Side-chain swaps in a minibinder against pyridoxal phosphate homeostasis protein

The target is pyridoxal phosphate homeostasis protein from Pseudomonadota.

Target sequence: MLLKISFQLINSKSVTTINLEENLLRVKKEIERCAVISGRDANSVKLITVSKTRSLEEVEAVVALGQSCLGENTVQDAMTKIPHFSSQDMEWHFIGHLQSKKAGKLPGYFQWIHSIDSIKLAKKLSSALSSHSKNSVLNCLIQVNVSDEATKSGLQLDEVETFLQEVLQYDLPCLRWRGLMTIGVRSNEEKTRHAFSQLRELQQACNKQFHLENFDQLSMGMSGDYCLAIEEGATMVRVGTSIFGERS

Starting binder sequence: MTKEEAIQEVADYIAEEQRPNARDAVEDFLDDVADVERDAGSISREEYEDRLRKALNNFWTDQNDE

Structure prediction before any mutation:
């Protein structure tokens, strides 16, 4: 009886099971270690727990472990989760591609968007936030495409300065331009490190040129490369698989 | 690239991977294709194909693990 019960408990966790508490602790310690080794404050990197495609029960579990900063890719998936935490101090990050027609669904639910790569989207978000409340604030990161593929999401590196000049001229209320986001170069550590370094240098150049207040965020690094990203100056890392395990 | 080719790539992925949580990404992808079709008469062939490729890449990026 005890062996059978123990075997069932082990099997229920062995295929898709993640010890969420152990995984979360491991990721947090590794982030702190990578920051310290890089000569940075141990608390200088924000963990965004990526909850896309995870069940409400899994999200409840990581929130119960103290995570209040979560990342979601689609409005539809996020709306199965966000309303269940309305009584808590949550910080929701939109990290997937946002269609301009869905901009009206972010006010009141998301505090950050990482994926802005068009003026049309920025204008629609500003309008939606203003209509929701004059005191609405959305923290915005510009997504940058560091790949060889022009049809990947994000602005080209050499387009970011022009984009910032234009959005600042439009005077878009409720938007706060807080920095840049990118995704590493698949299957190549040296290209990924170079890409992260380029993003850091671009952020510094934009700060110098535009005298922006609080344009100080670098969202880069995921389960496979967050330590590399931290070495290159990441302030936010987006981790899902290392916390929740493989998606089903 | 044609819209039929782009849709077929997504359909093949869904059939092969059997991902139950892909519905939202498929809906967004189909909406993107519909937007490209709405503009088809007013954009170049190159821009049409680029926008279809971007729609596919947005879908693939959403499928990638973080």
């Amino acid at each position: 009886m005890l062996l059978k019960i123990s075997f069932q408990l082990i099997n229920s966790k062995s295929v898709t099971t993640i010890n969420l508490e152990e995984n979360l602790l491991r990721v947090k310690k590794e982030i702190e270690r990578c920051a310290v080794i890089s000569g940075r404050d141990a608390n200088s990197v924000k963990l965004i727990t990526v909850s896309k495609t995870r069940s409400l029960e899994e999200v409840e579990a990581v929130v119960a472990l103290g995570q209040s900063c979560l990342g979601e890719n689609t409005v539809q998936d996020a709306m199965t989760k966000i309303p269940h935490f309305s009584s808590q101090d949550m910080e929701w990050h939109f990290i997937g591609h946002l269609q301009s027609k869905k901009a009206g669904k972010l006010p009141g639910y998301f505090q950050w968007i990482h994926s802005i790569d068009s003026i049309k989207l920025a204008k629609k978000l500003s309008s939606a936030l203003s209509s929701h409340s004059k005191n609405s604030v959305l923290n915005c990161l510009i997504q940058v495409n560091v790949s060889d593929e022009a049809t990947k999401s994000g602005l080209q590196l050499d387009e970011v300065e022009t984009f910032l000049q234009e959005v600042l001229q439009y005077d878009l209320p409720c938007l706060r331009w807080r920095g840049l986001m990118t995704i590493g170069v698949r299957s190549n550590e040296e290209k990924t490190r170079h890409a992260f370094s380029q993003l850091r240098e671009l952020q510094q150049a934009c700060n110098k040129q535009f005298h922006l207040e609080n344009f100080d965020q670098l969202s880069m690094g995921m389960s496979g490369d967050y330590c590399l990203a931290i070495e290159e100056g990441a302030t936010m890392v987006r981790v899902g698989t290392s916390i929740f395990g493989e998606r089903s | 690239m044609t819209k039929e080719e782009a849709i077929q790539e997504v359909a093949d992925y869904i059939a092969e991977e059997q991902r139950p949580n892909a519905r939202d990404a498929v809906e967004d992808f189909l909406d993107d294709v519909a937007d490209v079709e709405r503009d088809a008469g007013s954009i170049s062939r190159e821009e049409y194909e680029d926008r279809l490729r971007k729609a596919l890449n947005n879908f693939w990026t959403d499928q990638n693990d973080e």

All structures and outcomes described here are computed predictions, and none has been measured in an experiment.

Candidate 1. Swapping asparagine 64 to isoleucine in the binder's C-terminal tail gives higher predicted affinity. Asn64 hydrogen-bonds to the target's Arg186 and, through its backbone, to Lys52 and Arg247. Ile64 keeps only the Lys52 bond but rests against target Ile183 and Met222, while binder Glu66 gains contacts with Val239 and Gly240. Covering this nonpolar patch appears to be worth more than the lost bonds. This candidate becomes the parent sequence, on which further swaps are made and against which they are judged.

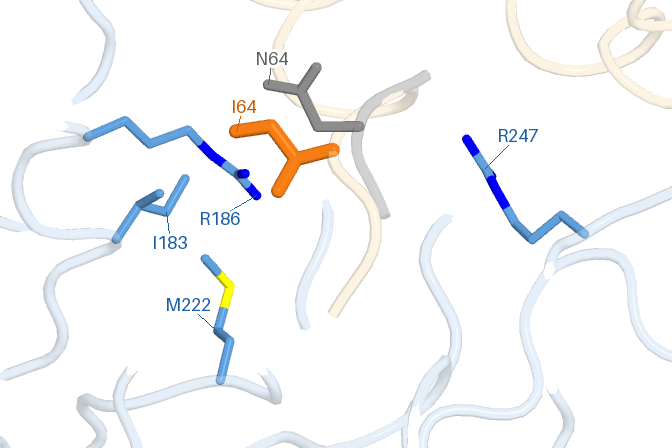
Asparagine 64 (gray) to isoleucine (orange), with target residues Ile183, Arg186, Met222 and Arg247 in blue. Each close-up shows one of several predicted models, with close polar atoms joined by dashes; the discussion ignores those that don't recur across predictions.

Candidate 2. At the binder's last residue, changing glutamate 66 to arginine has a strongly negative predicted effect. Glu66 forms a salt bridge with target Lys52 and lies against Val50, Met222, Arg238 and Val239. Arginine preserves the backbone hydrogen bonds to target Ser223 and Gly240, but brings a positive charge close to Lys52 and Arg238. Trading attraction for repulsion probably outweighs the contacts gained elsewhere, and Glu66 stays.

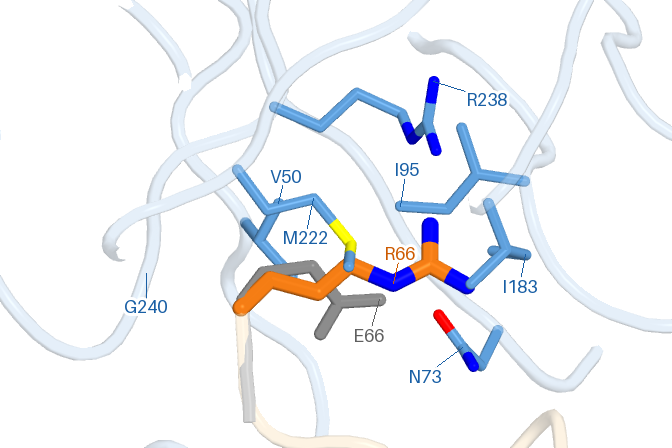
Glutamate 66 to arginine, among target residues including Val50, Ile95, Met222 and Arg238.

Candidate 3. With aspartate 65 changed to leucine, also in the tail, predicted affinity is much lower. The salt bridge to target Arg247 disappears, and leucine offers only a backbone hydrogen bond to Lys52. Farther away, binder Asp24 and Asp28 lose their respective bonds to target Asp77 and Gln76, which suggests that the charge pair helps seat the whole binder. The swap is dropped.

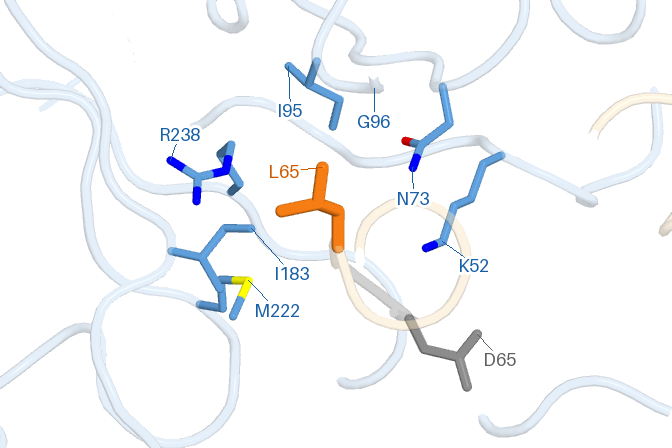
Aspartate 65 to leucine, with the old binder overlaid on the new pose and target residues including Lys52, Ile183 and Met222.

Candidate 4. The swap is glutamine 63 to glycine, at the end of the binder's third helix, and its predicted effect is strongly negative. Gln63 hydrogen-bonds to target Arg247 through its backbone. Glycine could in principle do the same, yet this variant cannot be placed reliably on the target. Its flexibility may loosen the helix end that positions the tail, although no dependable structure confirms this. The parent sequence keeps Gln63.

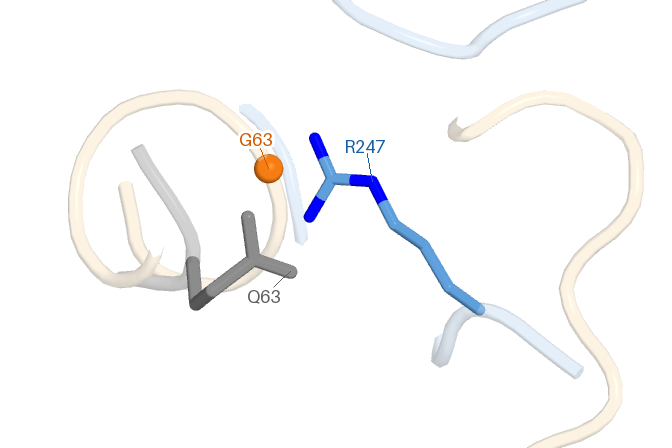
Glutamine 63 to glycine, shown with target Arg247.

Candidate 5. Predicted affinity is higher when asparagine 57, in the third helix, is swapped to alanine. Asn57 hydrogen-bonds to target Thr151 and touches Lys152, whereas alanine simply nestles against both. Nearby, binder Trp60 now meets Thr151 and binder Thr61 bonds to the backbone of target Ser153. A small, helix-favoring side chain may let this target loop settle more comfortably against the helix. Ala57 joins Ile64 in the parent sequence.

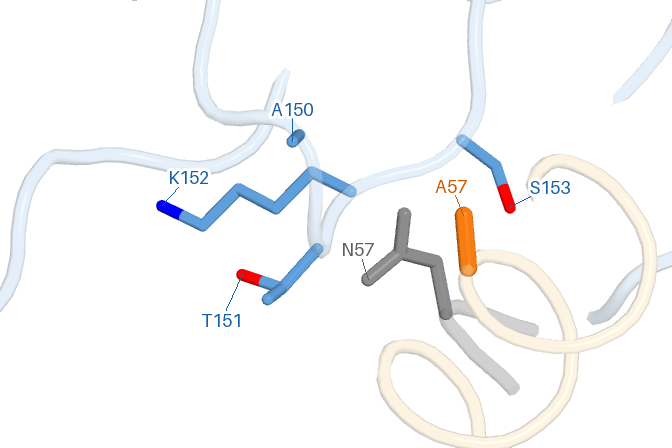
Asparagine 57 to alanine, beside target Ala150, Thr151, Lys152 and Ser153.

Candidate 6. Two swaps come together, aspartate 35 to isoleucine in the second helix and glutamate 66 to glycine in the tail, and predicted affinity is far lower. Position 35 loses its salt bridge with target Lys101 and makes no lasting contact in return. Gly66 retains the backbone bonds but has no side chain to pair with target Lys52 or fill the space by Val50, Met222 and Arg238. Either loss could be responsible, and neither swap is kept.

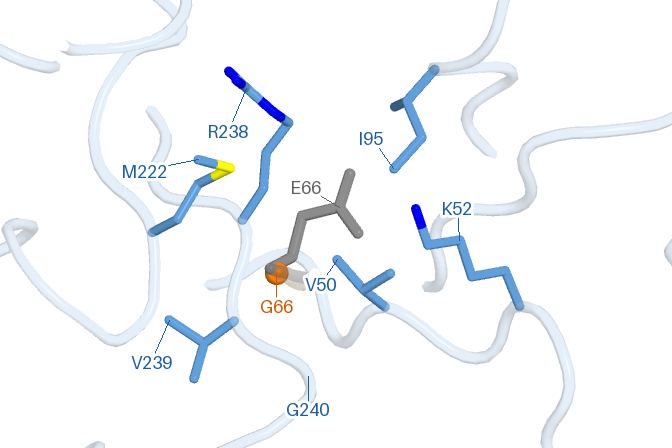
Glutamate 66 to glycine, with target residues including Val50, Lys52, Met222 and Arg238.

Candidate 7. This candidate combines arginine 19 to proline, asparagine 21 to glycine and tryptophan 60 to leucine, with a positive predicted effect. In the loop before the binder's second helix, Pro19 removes a positive charge from beside target Arg247, and binder Pro20 now leans on that arginine. Gly21 only grazes target Thr53, where Asn21 made fuller contact. On the third helix, Leu60 touches target Thr151 as tryptophan did, while binder Ile64 slips off Met222. Relief of repulsion is a plausible cause, but the swaps are not tested separately. All three carry forward.

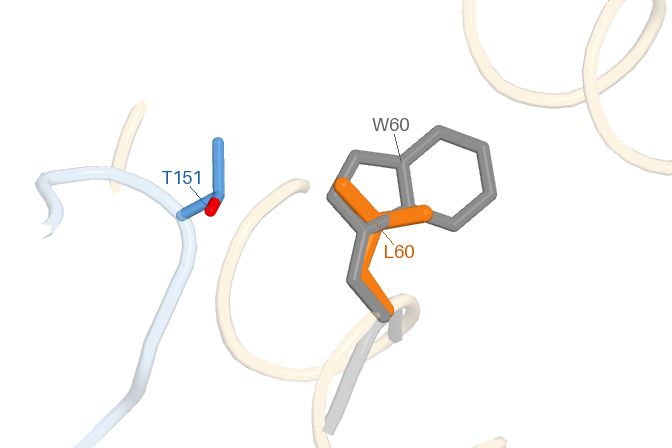
Tryptophan 60 to leucine, next to target Thr151.

Candidate 8. Pairing glutamine 18 to lysine with alanine 25 to threonine leads to higher predicted affinity. Binder position 18 lies in a loop and has no persistent contact with the target before or after. Thr25, in the second helix, just brushes target Thr74, where alanine made no regular contact. These contacts do not explain the gain or show which swap matters. Both enter the parent sequence.

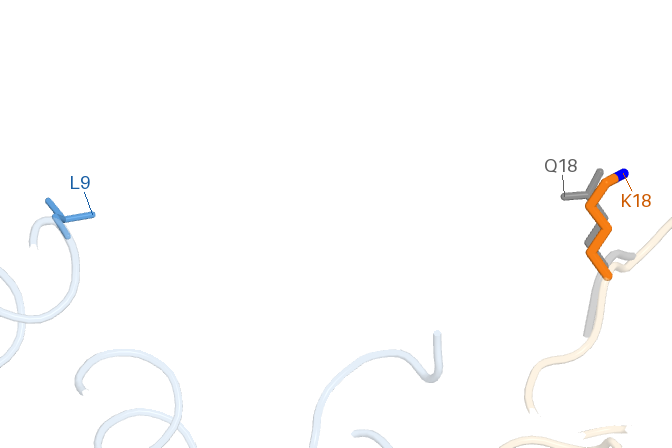
Glutamine 18 to lysine, shown with target Leu9.

Candidate 9. In the third helix, asparagine 58 to leucine makes predicted affinity much lower. Asn58 hydrogen-bonds to target His97 and Ser153 and sits against the histidine, linking two target loops. Leucine is similar in size, but its side chain cannot form hydrogen bonds, and no trustworthy bound arrangement emerges for it. The amide seems to be an anchor, and it remains in place.

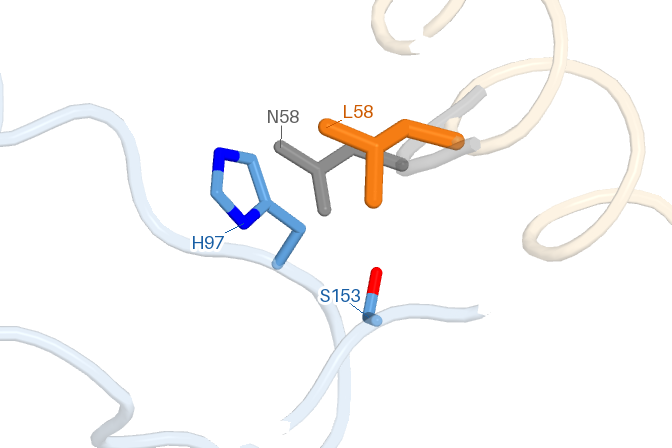
Asparagine 58 to leucine, with target His97 and Ser153.

Candidate 10. Changing aspartate 28 to asparagine in the second helix leaves predicted affinity about the same. Asp28 hydrogen-bonds to target Gln76, contacts Gln99 and forms a salt bridge with Lys102. Asparagine keeps these partners, with a hydrogen bond to Lys102 replacing the salt bridge. A compact polar group therefore seems sufficient here, with or without a charge. The parent sequence retains Asp28.

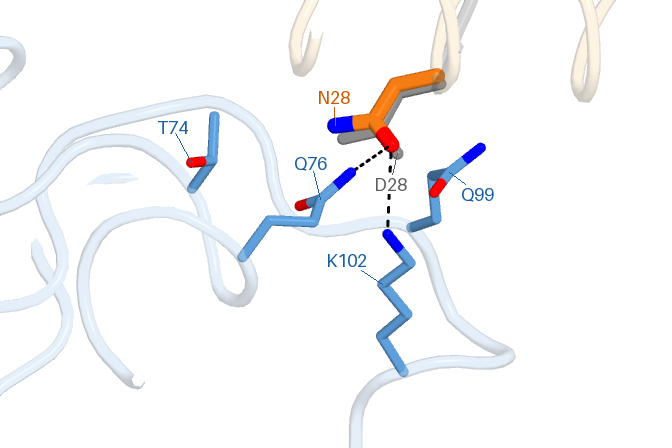
Aspartate 28 to asparagine, near target Thr74, Gln76, Gln99 and Lys102.

Candidate 11. For aspartate 62 to threonine, late in the third helix, the predicted effect is negative. The aspartate side chain hydrogen-bonds to target Asn73 and the backbone of His97, whereas threonine bonds only through its own backbone, to Lys52 and Asn73. Binder Asp24 also loses bonds to target Thr74 and Asp77. The short, branched threonine probably cannot match the carboxylate's reach, and the swap is set aside.

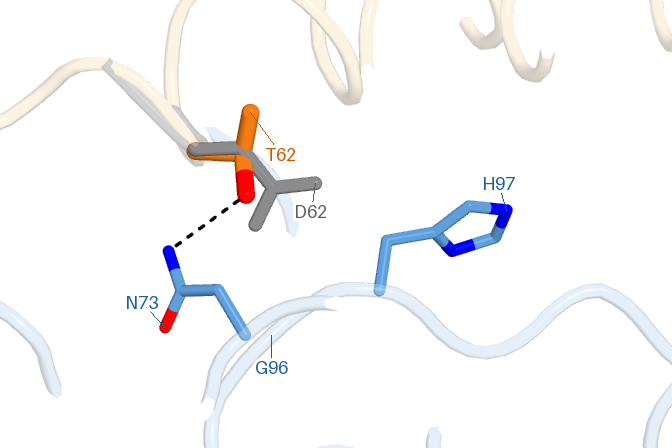
Aspartate 62 to threonine, alongside target Asn73, Gly96 and His97.

Candidate 12. Aspartate 24 to glutamate, arginine 53 to proline and glutamate 66 to leucine together give lower predicted affinity. On the second helix, the longer Glu24 adds a salt bridge to target Lys102. Pro53 gives up a faint contact with target Ala150 and may strain the third helix. In the tail, Leu66 still touches target Val50 and Met222 but loses the Lys52 salt bridge and the Arg238 contact. A helpful swap could be masked by harmful ones in such a group. None is carried forward.

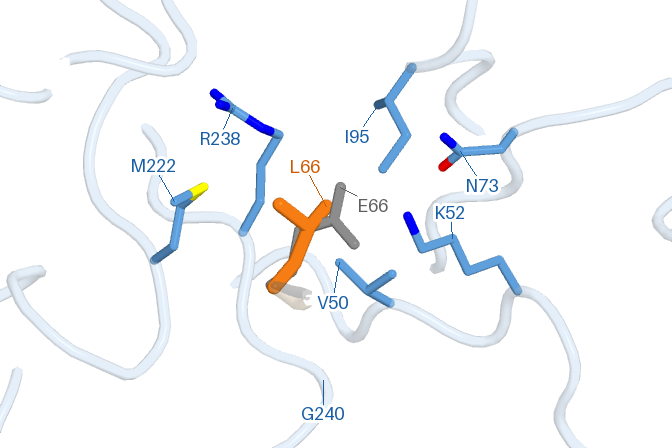
Glutamate 66 to leucine, amid target residues including Val50, Lys52, Met222 and Arg238.

Candidate 13. The predicted effect of arginine 23 to glutamate, in the second helix, is essentially neutral. Neither side chain engages the target consistently, which is probably why even a charge reversal is tolerated. The parent sequence is unchanged.

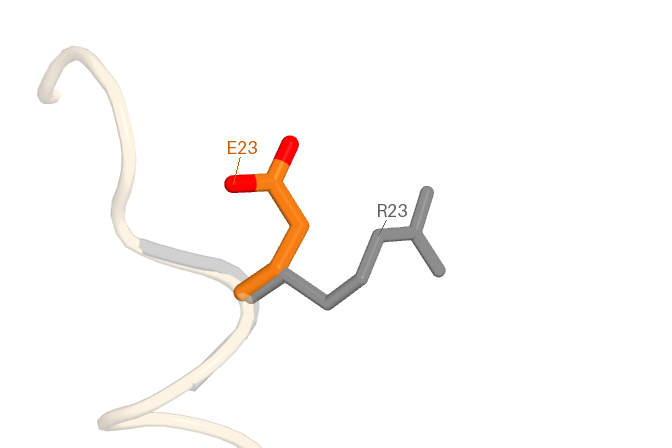
Arginine 23 to glutamate, with no target residue near enough to be drawn.

Candidate 14. Shortening the tail's last side chain, glutamate 66 to aspartate, makes little difference to predicted affinity. Aspartate no longer lies against target Arg238, but preserves the Lys52 salt bridge, the contacts with Val50 and Met222, and the backbone bonds. Set beside the candidates carrying arginine, glycine or leucine here, this suggests that negative charge matters more than exact length. Glu66 is retained.

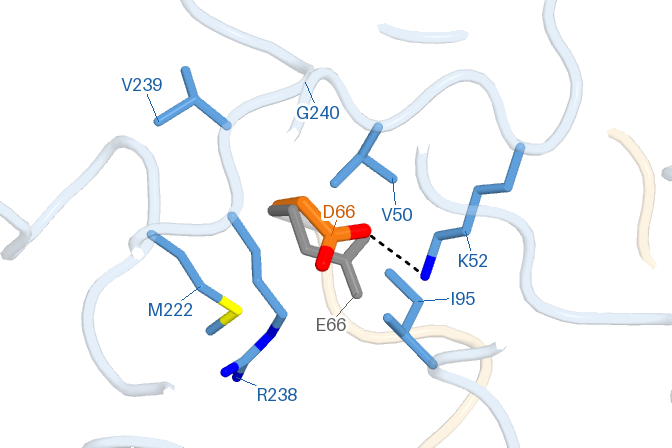
Glutamate 66 to aspartate, with target residues including Val50, Lys52, Met222 and Gly240.

Candidate 15. Threonine 61 to leucine, in the third helix, results in lower predicted affinity. Thr61 hydrogen-bonds to both the side chain and the backbone of target Ser153. Leucine touches Ser153 and reaches Ile183, but those bonds vanish and binder Ile64 loses its own hold on Ile183. The new nonpolar contact seems to come at a neighbor's expense, and the parent sequence keeps threonine.

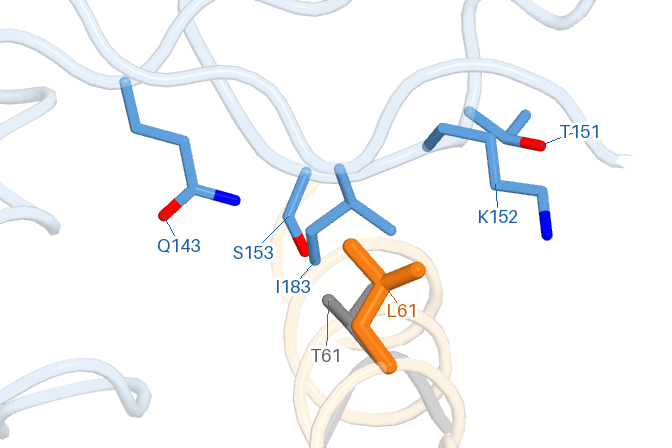
Threonine 61 to leucine, near target Gln143, Thr151, Lys152, Ser153 and Ile183.

Candidate 16. Back on the second helix, aspartate 28 to tyrosine has a negative predicted effect. The ring spreads over target Thr74, Gln76, Gln99 and Lys102, and a hydrogen bond forms to the Val75 backbone, but the Lys102 salt bridge is gone. Since neutral asparagine is tolerated, lost charge alone is an unlikely explanation. The cost may lie in the ring's bulk, or in leaving Lys102 without a polar partner at this position. Asp28 stays.

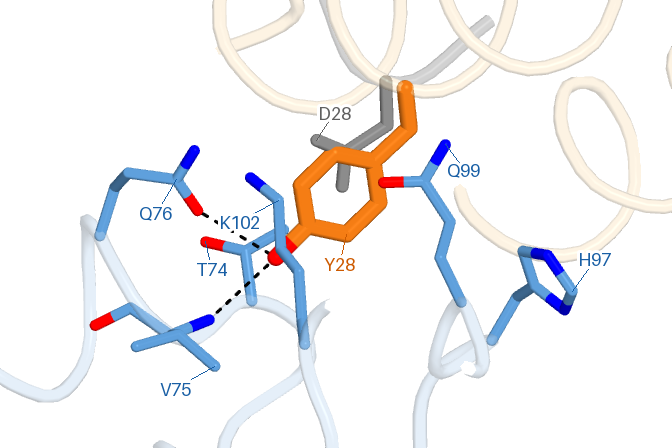
Aspartate 28 to tyrosine, with target residues including Val75, Gln76, Gln99 and Lys102.

Candidate 17. After swapping aspartate 31 to glutamate in the second helix, predicted affinity is roughly unchanged. Asp31 rests against target Lys101 and forms a salt bridge with it, while the longer glutamate hydrogen-bonds to Gln99 instead. One polar interaction apparently offsets the other, and the swap is not adopted.

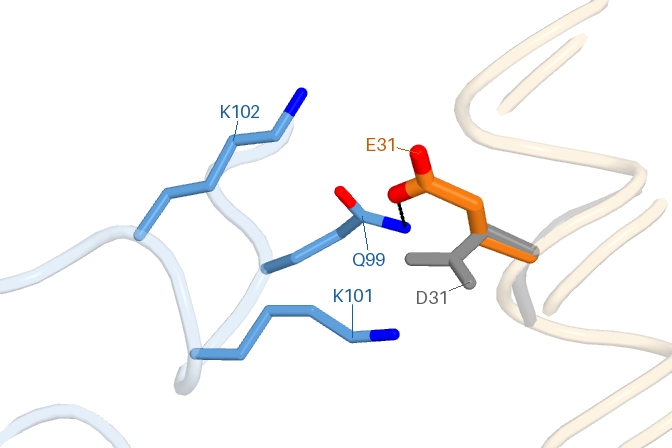
Aspartate 31 to glutamate, beside target Gln99, Lys101 and Lys102.

The best design overall is candidate 8, whose predicted affinity is much higher than that of the starting binder and whose interface is modelled with confidence. It differs from the start by carrying Lys18, Pro19, Gly21, Thr25, Ala57, Leu60 and Ile64.

Final binder sequence: MTKEEAIQEVADYIAEEKPPGARDTVEDFLDDVADVERDAGSISREEYEDRLRKALANFLTDQIDE

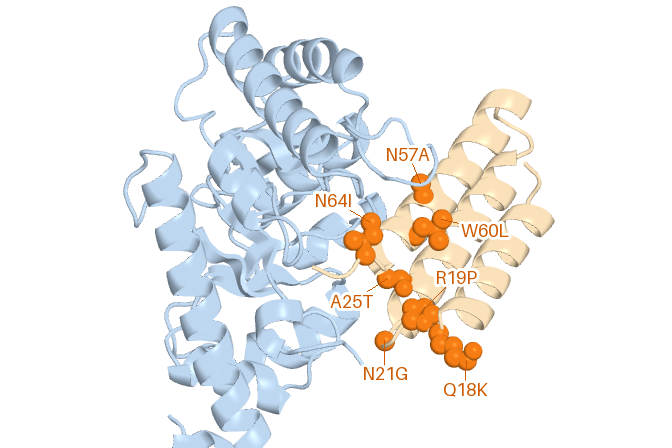
The whole final complex, with the target in pale blue, the binder in pale orange and side chains that differ from the start as orange spheres.

Against this target, the predictions favor a binder tail that combines a nonpolar residue with acidic ones. Isoleucine at 64 covers target Ile183 and Met222, aspartate at 65 pairs with Arg247, and glutamate or aspartate at 66 pairs with Lys52 while its backbone bonds to Ser223 and Gly240.

Along the third helix, they favor small alanine at 57, against target Thr151 and Lys152, and short hydrogen-bonding side chains nearby: binder Asn58 for target His97 and Ser153, binder Thr61 for Ser153, and binder Asp62 for Asn73 and the His97 backbone. On the second helix, aspartates 24, 28, 31, 32 and 35 present a polar face to target Thr74, Gln76, Gln99, Lys101 and Lys102, with asparagine tolerated at 28 and glutamate at 31. Keeping the binder's positive charge away from target Arg247 may also help, though that evidence comes from grouped swaps.

The predictions disfavor arginine at binder position 66, glycine at 63, tyrosine at 28, threonine at 62 and leucine at 58, 61 or 65. Nonpolar swaps pay off at 57 and 64, but the neighboring positions that anchor the binder are predicted to do best with their hydrogen bonds and salt bridges intact.